Tuning a minibinder against a DUF1934 protein

An arginine stands out at this site, a long, charged side chain beside a stretch of greasy and aromatic strand residues. It belongs to our target, a DUF1934 domain-containing protein from Bacillaceae, and the binder is a helical miniprotein of 91 residues. Nothing here is measured in a lab: every structure and every outcome is computed.

Target: MSTPVKINVKTTINEQETFELVVFGQYDQKEHSSYLRYEEVLEEGSVRTIVKTTDDEVLILRSGAVKMRLPFQLHKKMKGSFETPLGRFDTTTTAQRLQHGKGMIDILYDFSLQGSHAGTYHMEISFQEDKI

Starting binder: MNPVDTMLENIDMLIPLARYLGDEELAEELEDLKESAEELAKEFYGKGGENYDIFEDEDLREKYEKVHKRFLALINAVMVVVERVQYGKKQ

Predicted complex (target, then binder):
């Protein structure tokens, strides 16, 4: 059974540019995993996000203008991808910090595109039950 | 494998991506970088091509490092645009 939640997402790139989002979504806790799901309705279409969390892995799936699959494990170079109508790009994500629990997910990671370093990212997600 | 050729392959993928994401200025910067990388490749192949050790030639190594630094900066810029589109932040 999913629970409605209010979600705050903040991503900082190279400790410089910051993107922030406040949105409502659904949280589903299962025996060995949890799922945070939200959707943004933008002028050019919807962006849907699923954040799957297990004990030692976070997986982020996003769809929209760019379809993304980003896996994270602490200190491990994880292969991912993103796709556009023009083609598929290979990514790697290497988490320097990976913490989650009690309505919070915090990931600090190095990001590479097609084998070249593309930046250091800090993603902070907090969510709380949206009663009523 | 020739690192300049690898860089050129990636630039060729990034140009249409930048245009798809709606950042024509970034696409033009990538096209300018492509020209610099192509000139570097011509110089590399003039000195012996794939088997030539670019890092034993101080002048060519410095040219490569300058182009490569720009390449990494533009990859970062492309991914910032990707994040902007994906987070719905406008201005």
């Amino acid at each position: 059974m999913s629970t409605p939640v209010k979600i705050n997402v903040k991503t900082t790139i190279n400790e410089q540019e910051t993107f922030e989002l406040v949105v409502f979504g659904q949280y589903d806790q299962k025996e060995h995993s949890s799922y945070l799901r939200y959707e943004e309705v933008l002028e050019e279409g919807s962006v849907r996000t699923i954040v799957k969390t297990t004990d030692d892995e976070v997986l982020i799936l996003r769809s929209g203008a760019v379809k993304m699959r980003l896996p994270f494990q602490l200190h491990k170079k994880m292969k991912g991808s993103f796709e556009t109508p023009l083609g598929r790009f290979d990514t790697t994500t290497t988490a320097q910090r990976l913490q989650h629990g009690k309505g919070m997910i915090d990931i600090l990671y190095d990001f590479s595109l097609q084998g070249s370093h593309a930046g250091t990212y800090h993603m902070e997600i907090s969510f709380q039950e949206d009663k009523i | 494998m020739n690192p300049v050729d690898t860089m050129l392959e990636n630039i060729d993928m990034l140009i249409p991506l930048a245009r798809y994401l709606g950042d024509e200025e970034l696409a033009e910067e990538l096209e300018d970088l492509k020209e610099s990388a192509e000139e570097l490749a011509k110089e590399f192949y003039g000195k012996g091509g794939e088997n030539y050790d670019i890092f034993e030639d101080e002048d060519l190594r410095e040219k490569y490092e300058k182009v490569h630094k720009r390449f990494l900066a533009l990859i970062n810029a492309v991914m910032v645009v990707v994040e902007r589109v994906q987070y719905g932040k406008k201005q």

The arginine is the target's R62, and the binder's third helix runs past it and across the strands. The binder's first helix lies alongside, against target F82, F89 and a neighbouring loop. Every edit below is to the binder.

Round 1. Swapping in Q86I, late in the third helix, is predicted to give a stronger binder. The glutamine made hydrogen bonds with target R62 and V66, whereas isoleucine rests against R62, V66 and M68. A nonpolar side chain probably suits this largely greasy patch, and Q86I is carried forward.

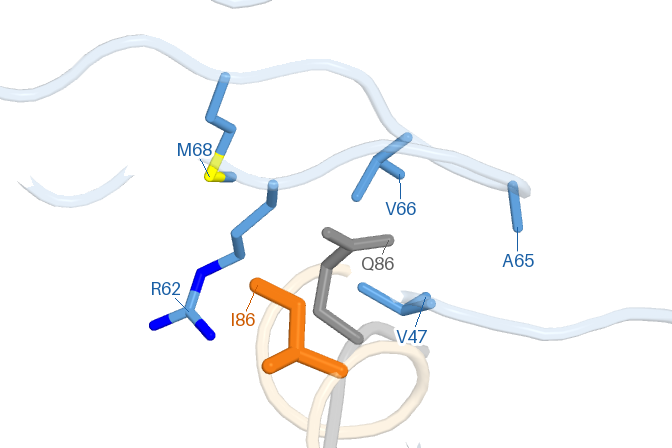
Q86I near target R62, V66 and M68, with the old side chain gray, the new one orange and target residues blue. Only one of the repeated predictions is pictured each time, with dashes for its possible hydrogen bonds; the text follows the consensus of the predictions, so the two can differ.

Round 2. L72Y, M79I, V80D and E83G, all in the third helix, yield a binder expected to grip far less firmly than the best design so far. No reliable pose emerges. Binder M79 had met target F111 and L113, while V80 and E83 covered I13 and F19. Adding charge and removing a side chain over that greasy surface may both cost something.

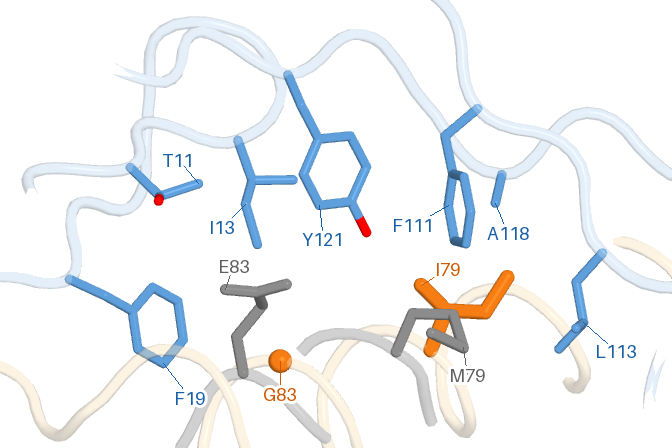
M79I and E83G near target I13, F19, F111 and L113.

Round 3. Following M13K, K47N, F55Y and V80E, the target is predicted to be bound less well. In the first helix, K13 trades contact with target Q114 for a hydrogen bond to the R88 backbone. Binder positions 47 and 55 stay off the interface. E80 loses target F19 and puts a charge against I13, a plausible source of the decline.

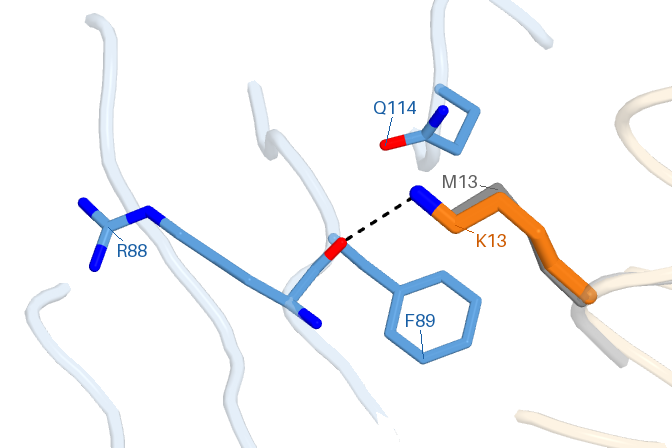
M13K beside target R88, F89 and Q114.

Round 4. The short version for M13F, Y20E, N76V and G88Y: likely much worse binding. The model cannot place this binder with confidence. Its first-helix Y20 had lain along target T84, P85 and L86 and hydrogen-bonded to the A65 backbone. Glutamate is a poor substitute for that ring, though the other edits may share the blame.

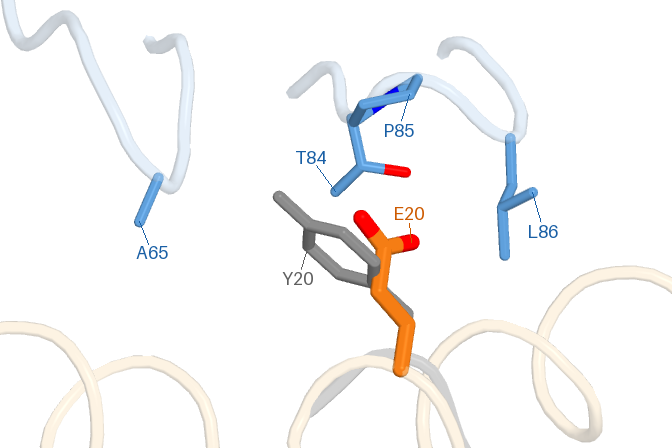
Y20E, laid onto the earlier design's pose, near target A65, T84, P85 and L86.

Round 5. For predicted binding, the combination of M13V, L17F, V80F and E83M is very harmful. In the first helix, V13 loses target Q114 while F17 adds T84. In the third, F80 adds target E17 and M83 adds T11, but the salt bridge from binder R84 to target E17 disappears. The bulky F80 may crowd that pair, so extra contacts need not mean a better fit.

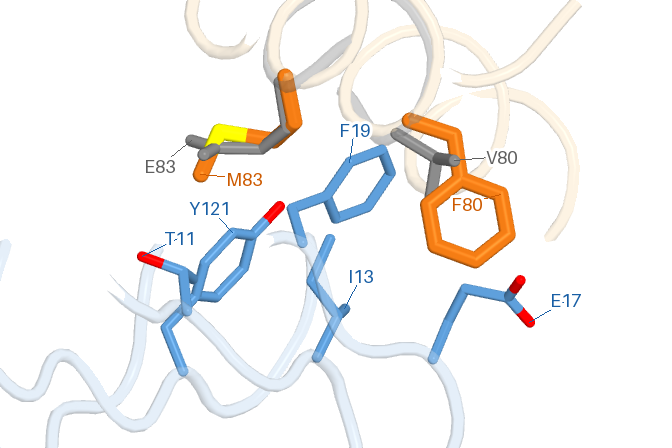
E83M and V80F near target T11, I13, E17 and F19.

Round 6. Swapping in L17I, I75A, N76Q and K89R should leave a far weaker binder, according to the prediction. There is no dependable pose to inspect. Binder L17 had leaned on target F82 and F89, and I75 on L113 and A118. Changing the shape of one and shrinking the other could loosen both contacting helices.

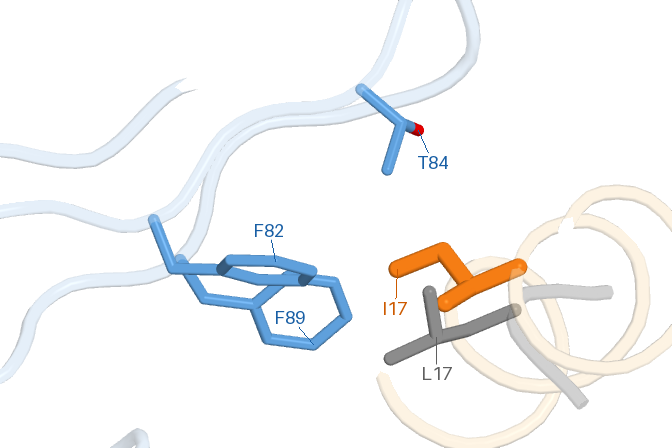
L17I beside target F82, T84 and F89.

Round 7. N10D, F55Y, L72P and I86M yield a binder with a much weaker modelled grip. D10 only grazes target Q114, and M86 slips off M68 toward G64 and A65. Binder E83 gains a salt bridge with target R62, but Y87 loses its hydrogen bond to the T11 backbone. Proline at 72 may also distort the third helix.

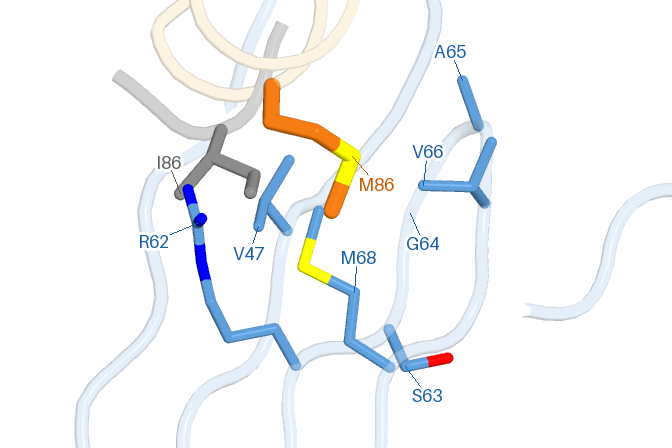
I86M among target R62, G64, A65, V66 and M68.

Round 8. Following F71L, V80G, E83R and K89Y, predicted binding falls far below that of the best design so far. No convincing complex forms. Glycine strips away the binder side chain that covered target I13 and F19 and tends to destabilize a helix. Arginine at 83 reverses a charge beside the same residues, and either change could matter.

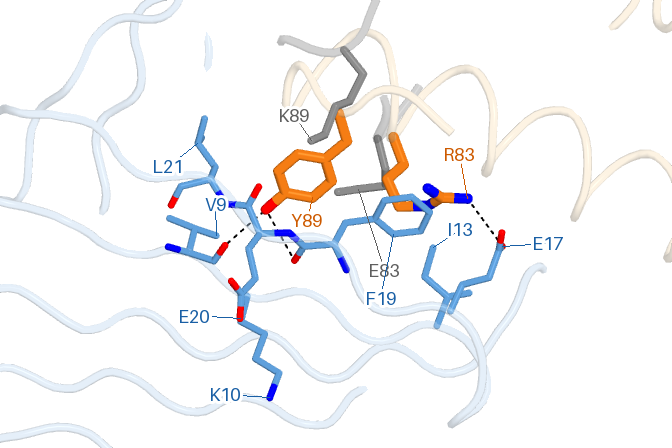
E83R and K89Y near target I13, E17, F19 and E20.

Round 9. The short version for M79F: likely no change in binding. This third-helix position keeps target F111 and L113, and the new ring also reaches F82. The aromatic patch seems to accept either large nonpolar side chain, and the edit is set aside.

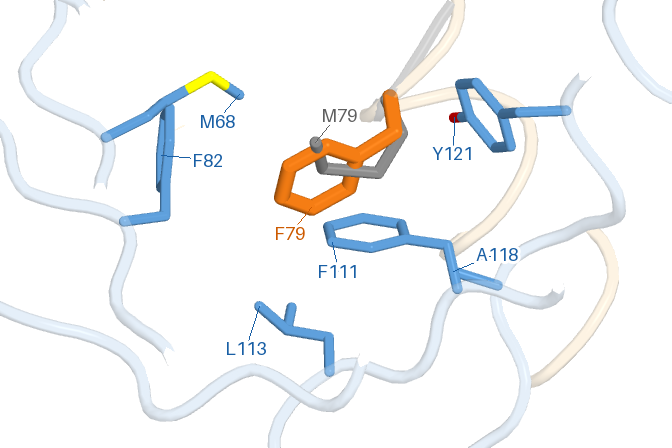
M79F near target F82, F111 and L113.

Round 10. For computed binding, T6K is inconsequential. The threonine, early in the first helix, had no lasting contact with the target, and lysine only brushes Q114. The position is probably too peripheral for this change to count.

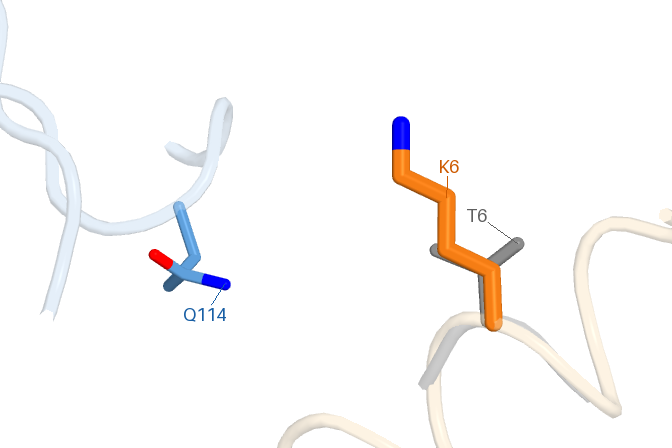
T6K near target Q114.

Round 11. Swapping in M13L, V80K, V82I and Y87E is expected to make a much weaker binder. Y87, at the end of the third helix, had spread across target V9, T11, F19, E20 and L21. Glutamate keeps a hydrogen bond to T11 and pairs with R62, but gives up that broad coverage. Binder K80 takes over the salt bridge to target E17 from R84, while L13 hardly reaches F89. New charge pairs apparently cannot make up for the lost packing.

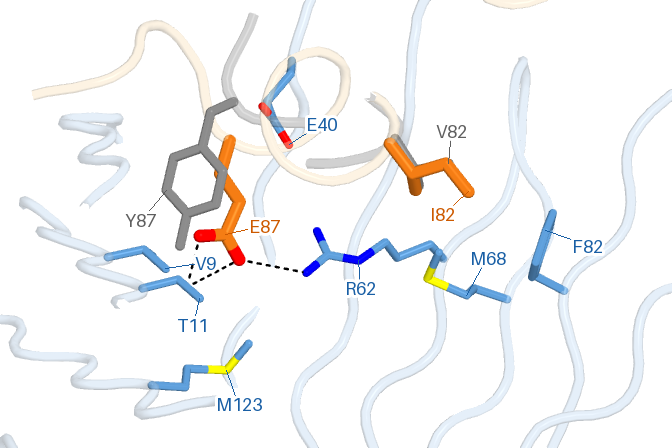
Y87E and V82I near target V9, T11, R62 and F82.

Round 12. K89E yields a binder predicted to grip about as firmly as the best design so far. Both side chains rest against target F19 from the binder's tail. Charge seems to matter little here, and the lysine stays.

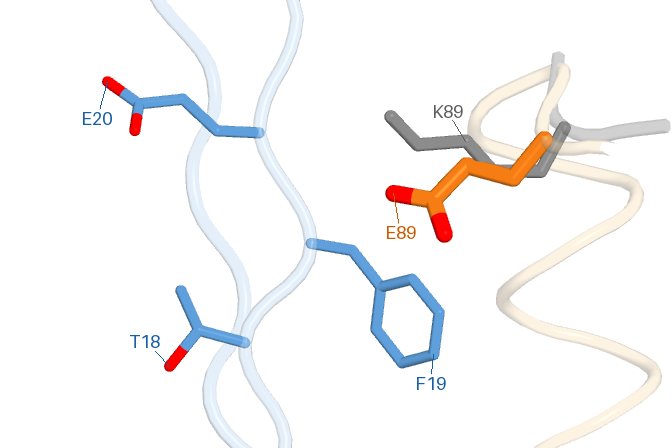
K89E beside target T18, F19 and E20.

Round 13. Following M13R, I54P, I75L and M79F, the target is predicted to be bound better. R13 keeps target F89 and hydrogen-bonds to the R88 backbone, L75 adds S116 to L113 and A118, and F79 adds F82. Binder F71 now meets target S116 too, while P54 sits in a loop off the interface. M79F alone changed little, so the gain probably involves the other edits or their combination. All four are carried forward.

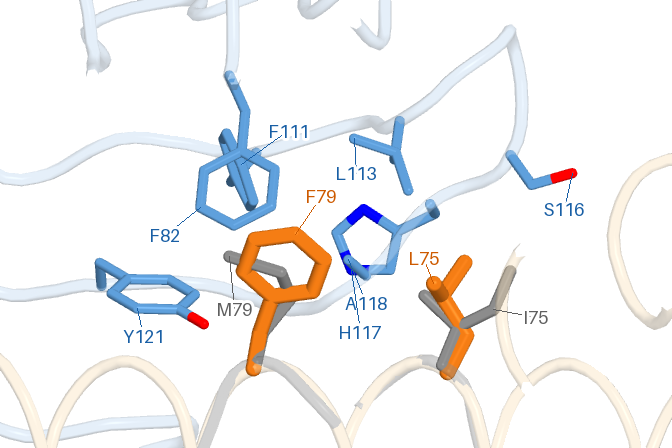
M79F and I75L near target F82, F111, L113, S116 and A118.

Round 14. The short version for N76L: binding likely stays level with the new best design so far. The third-helix asparagine hydrogen-bonded to target N14, whereas leucine just skims I13, N14, A118, G119 and Y121. That bond looks dispensable, though the edit is not kept.

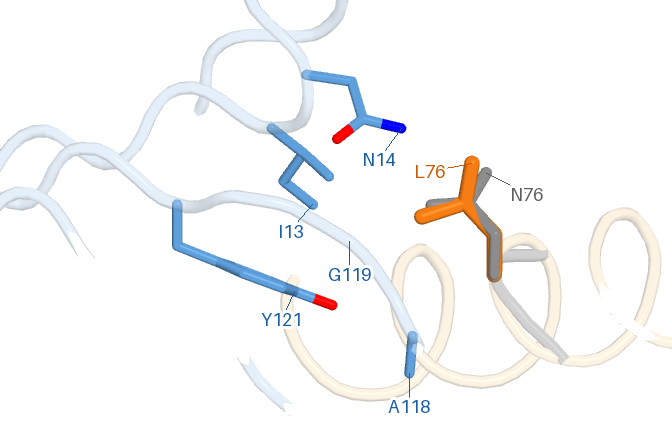
N76L near target I13, N14, A118 and Y121.

Round 15. For predicted binding, the set L17M, L21R, Y87H and K90P does great harm. The pose becomes too uncertain to read. Histidine is probably too small to match the reach of binder Y87, and proline cannot keep the salt bridge from tail residue K90 to target E44. Arginine at 21 also brings charge near target V66.

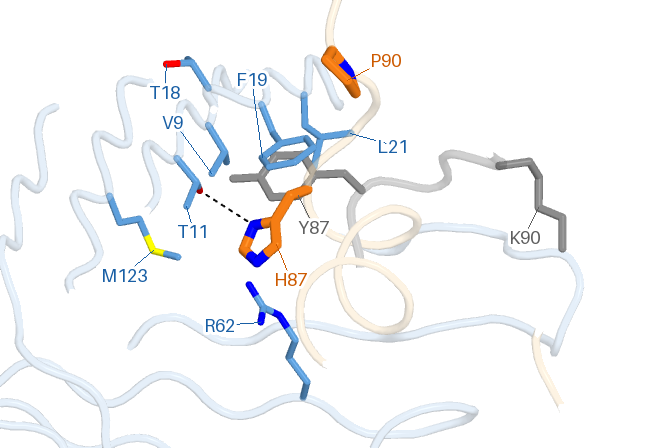
Y87H and K90P near target V9, T11, F19 and L21.

Round 16. Swapping in V80I is predicted to leave an equally good binder. Isoleucine holds on to target F19 and exchanges I13 for E17. A slightly larger branched side chain appears to fit, but valine remains.

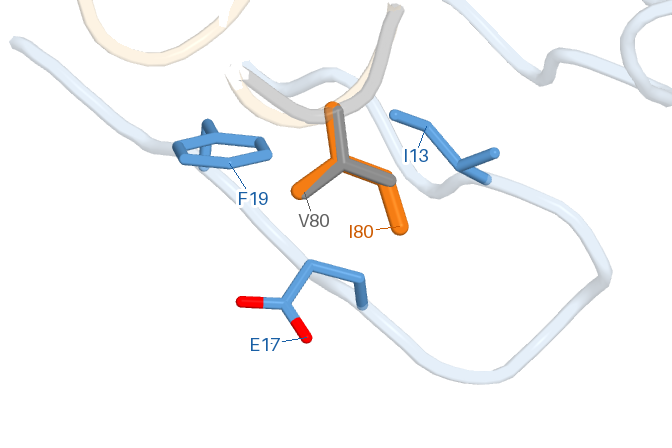
V80I near target I13, E17 and F19.

Round 17. L72E, R84P, V85Q and Y87V yield a binder expected to hold on far less firmly. The pose shifts, V87 has no sustained target contact, and P84 loses the salt bridge to target E17. Binder Q85 finds a hydrogen bond to target Y38, but L17 leaves F82 and F79 leaves L113. Losing the tyrosine while putting proline into the third helix plausibly unseats the binder.

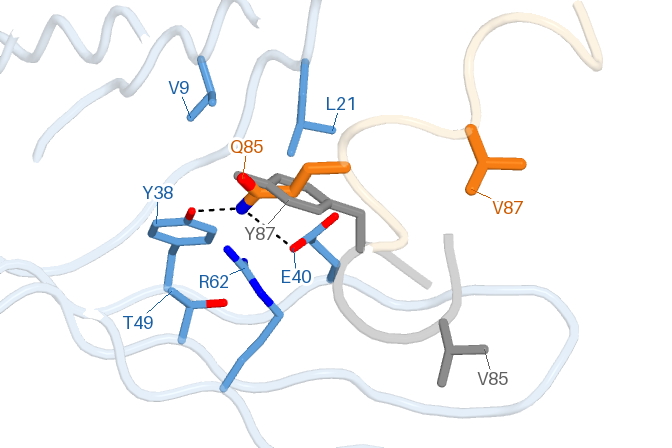
Y87V and V85Q, with the old binder laid onto the new pose, near target V9, L21, Y38 and R62.

Round 18. Following R13D, F79M, E83F and G88I, modelled binding is much worse. D13 loses the hydrogen bond to target R88, and M79 misses L113. F83 turns from target I13 and F19 toward M68, L70 and F111, and binder Y87 loses its hydrogen bonding to T11. The ring at 83 may be pulling the helix out of position.

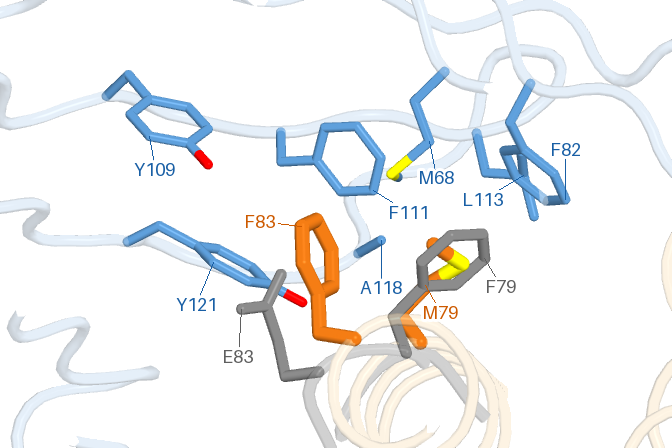
E83F and F79M near target M68, F82, F111, L113 and Y121.

Round 19. The short version for F71T, L72H, V80L and R84H: likely much worse binding. No trustworthy pose comes back. Histidine is unlikely to preserve the salt bridge from binder R84 to target E17, and threonine removes the ring that met S116. The individual effects cannot be separated.

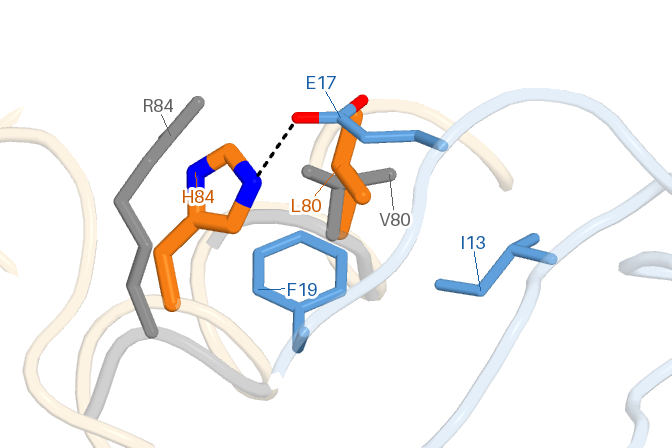
V80L and R84H near target I13, E17 and F19.

The best design overall comes from round 13 and carries M13R, I54P, I75L, M79F and Q86I. Its interface is modelled with confidence, and it is predicted to bind better than the start.

Final binder: MNPVDTMLENIDRLIPLARYLGDEELAEELEDLKESAEELAKEFYGKGGENYDPFEDEDLREKYEKVHKRFLALLNAVFVVVERVIYGKKQ

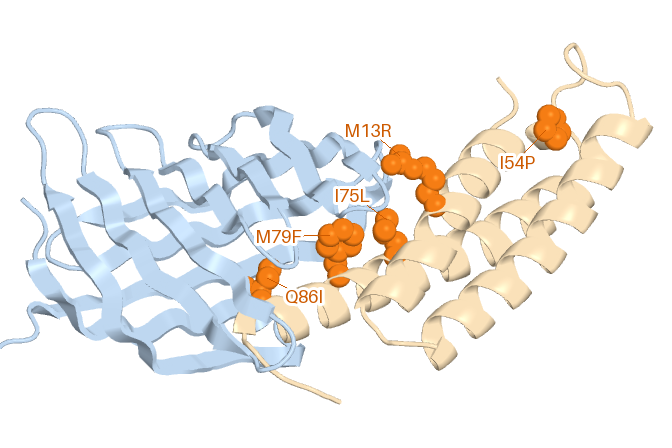
The final complex, with the target pale blue, the binder pale orange and side chains that differ from the start as orange spheres.

So what does this target want? The predictions favor an unbroken third helix with a nonpolar face: isoleucine at 86 against target R62, V66 and M68, leucine at 75 by L113, methionine or phenylalanine at 79 by F111, and valine or isoleucine at 80 by F19. Only Q86I improved the prediction as a lone edit.

They also favor keeping binder Y87 across the strands, E83 by target I13, F19 and Y121, and R84 paired with target E17. On the first helix, the best design has R13 at the target's R88 backbone, L17 on F82 and F89, and Y20 along the P85 loop. These preferences are less certain, since they rest on grouped edits.

Binder positions 6, 76 and 89 each tolerate the lone edit tried there. The predictions argue against charge or glycine at 80, proline within the third helix, and trading broad nonpolar contact for a new salt bridge.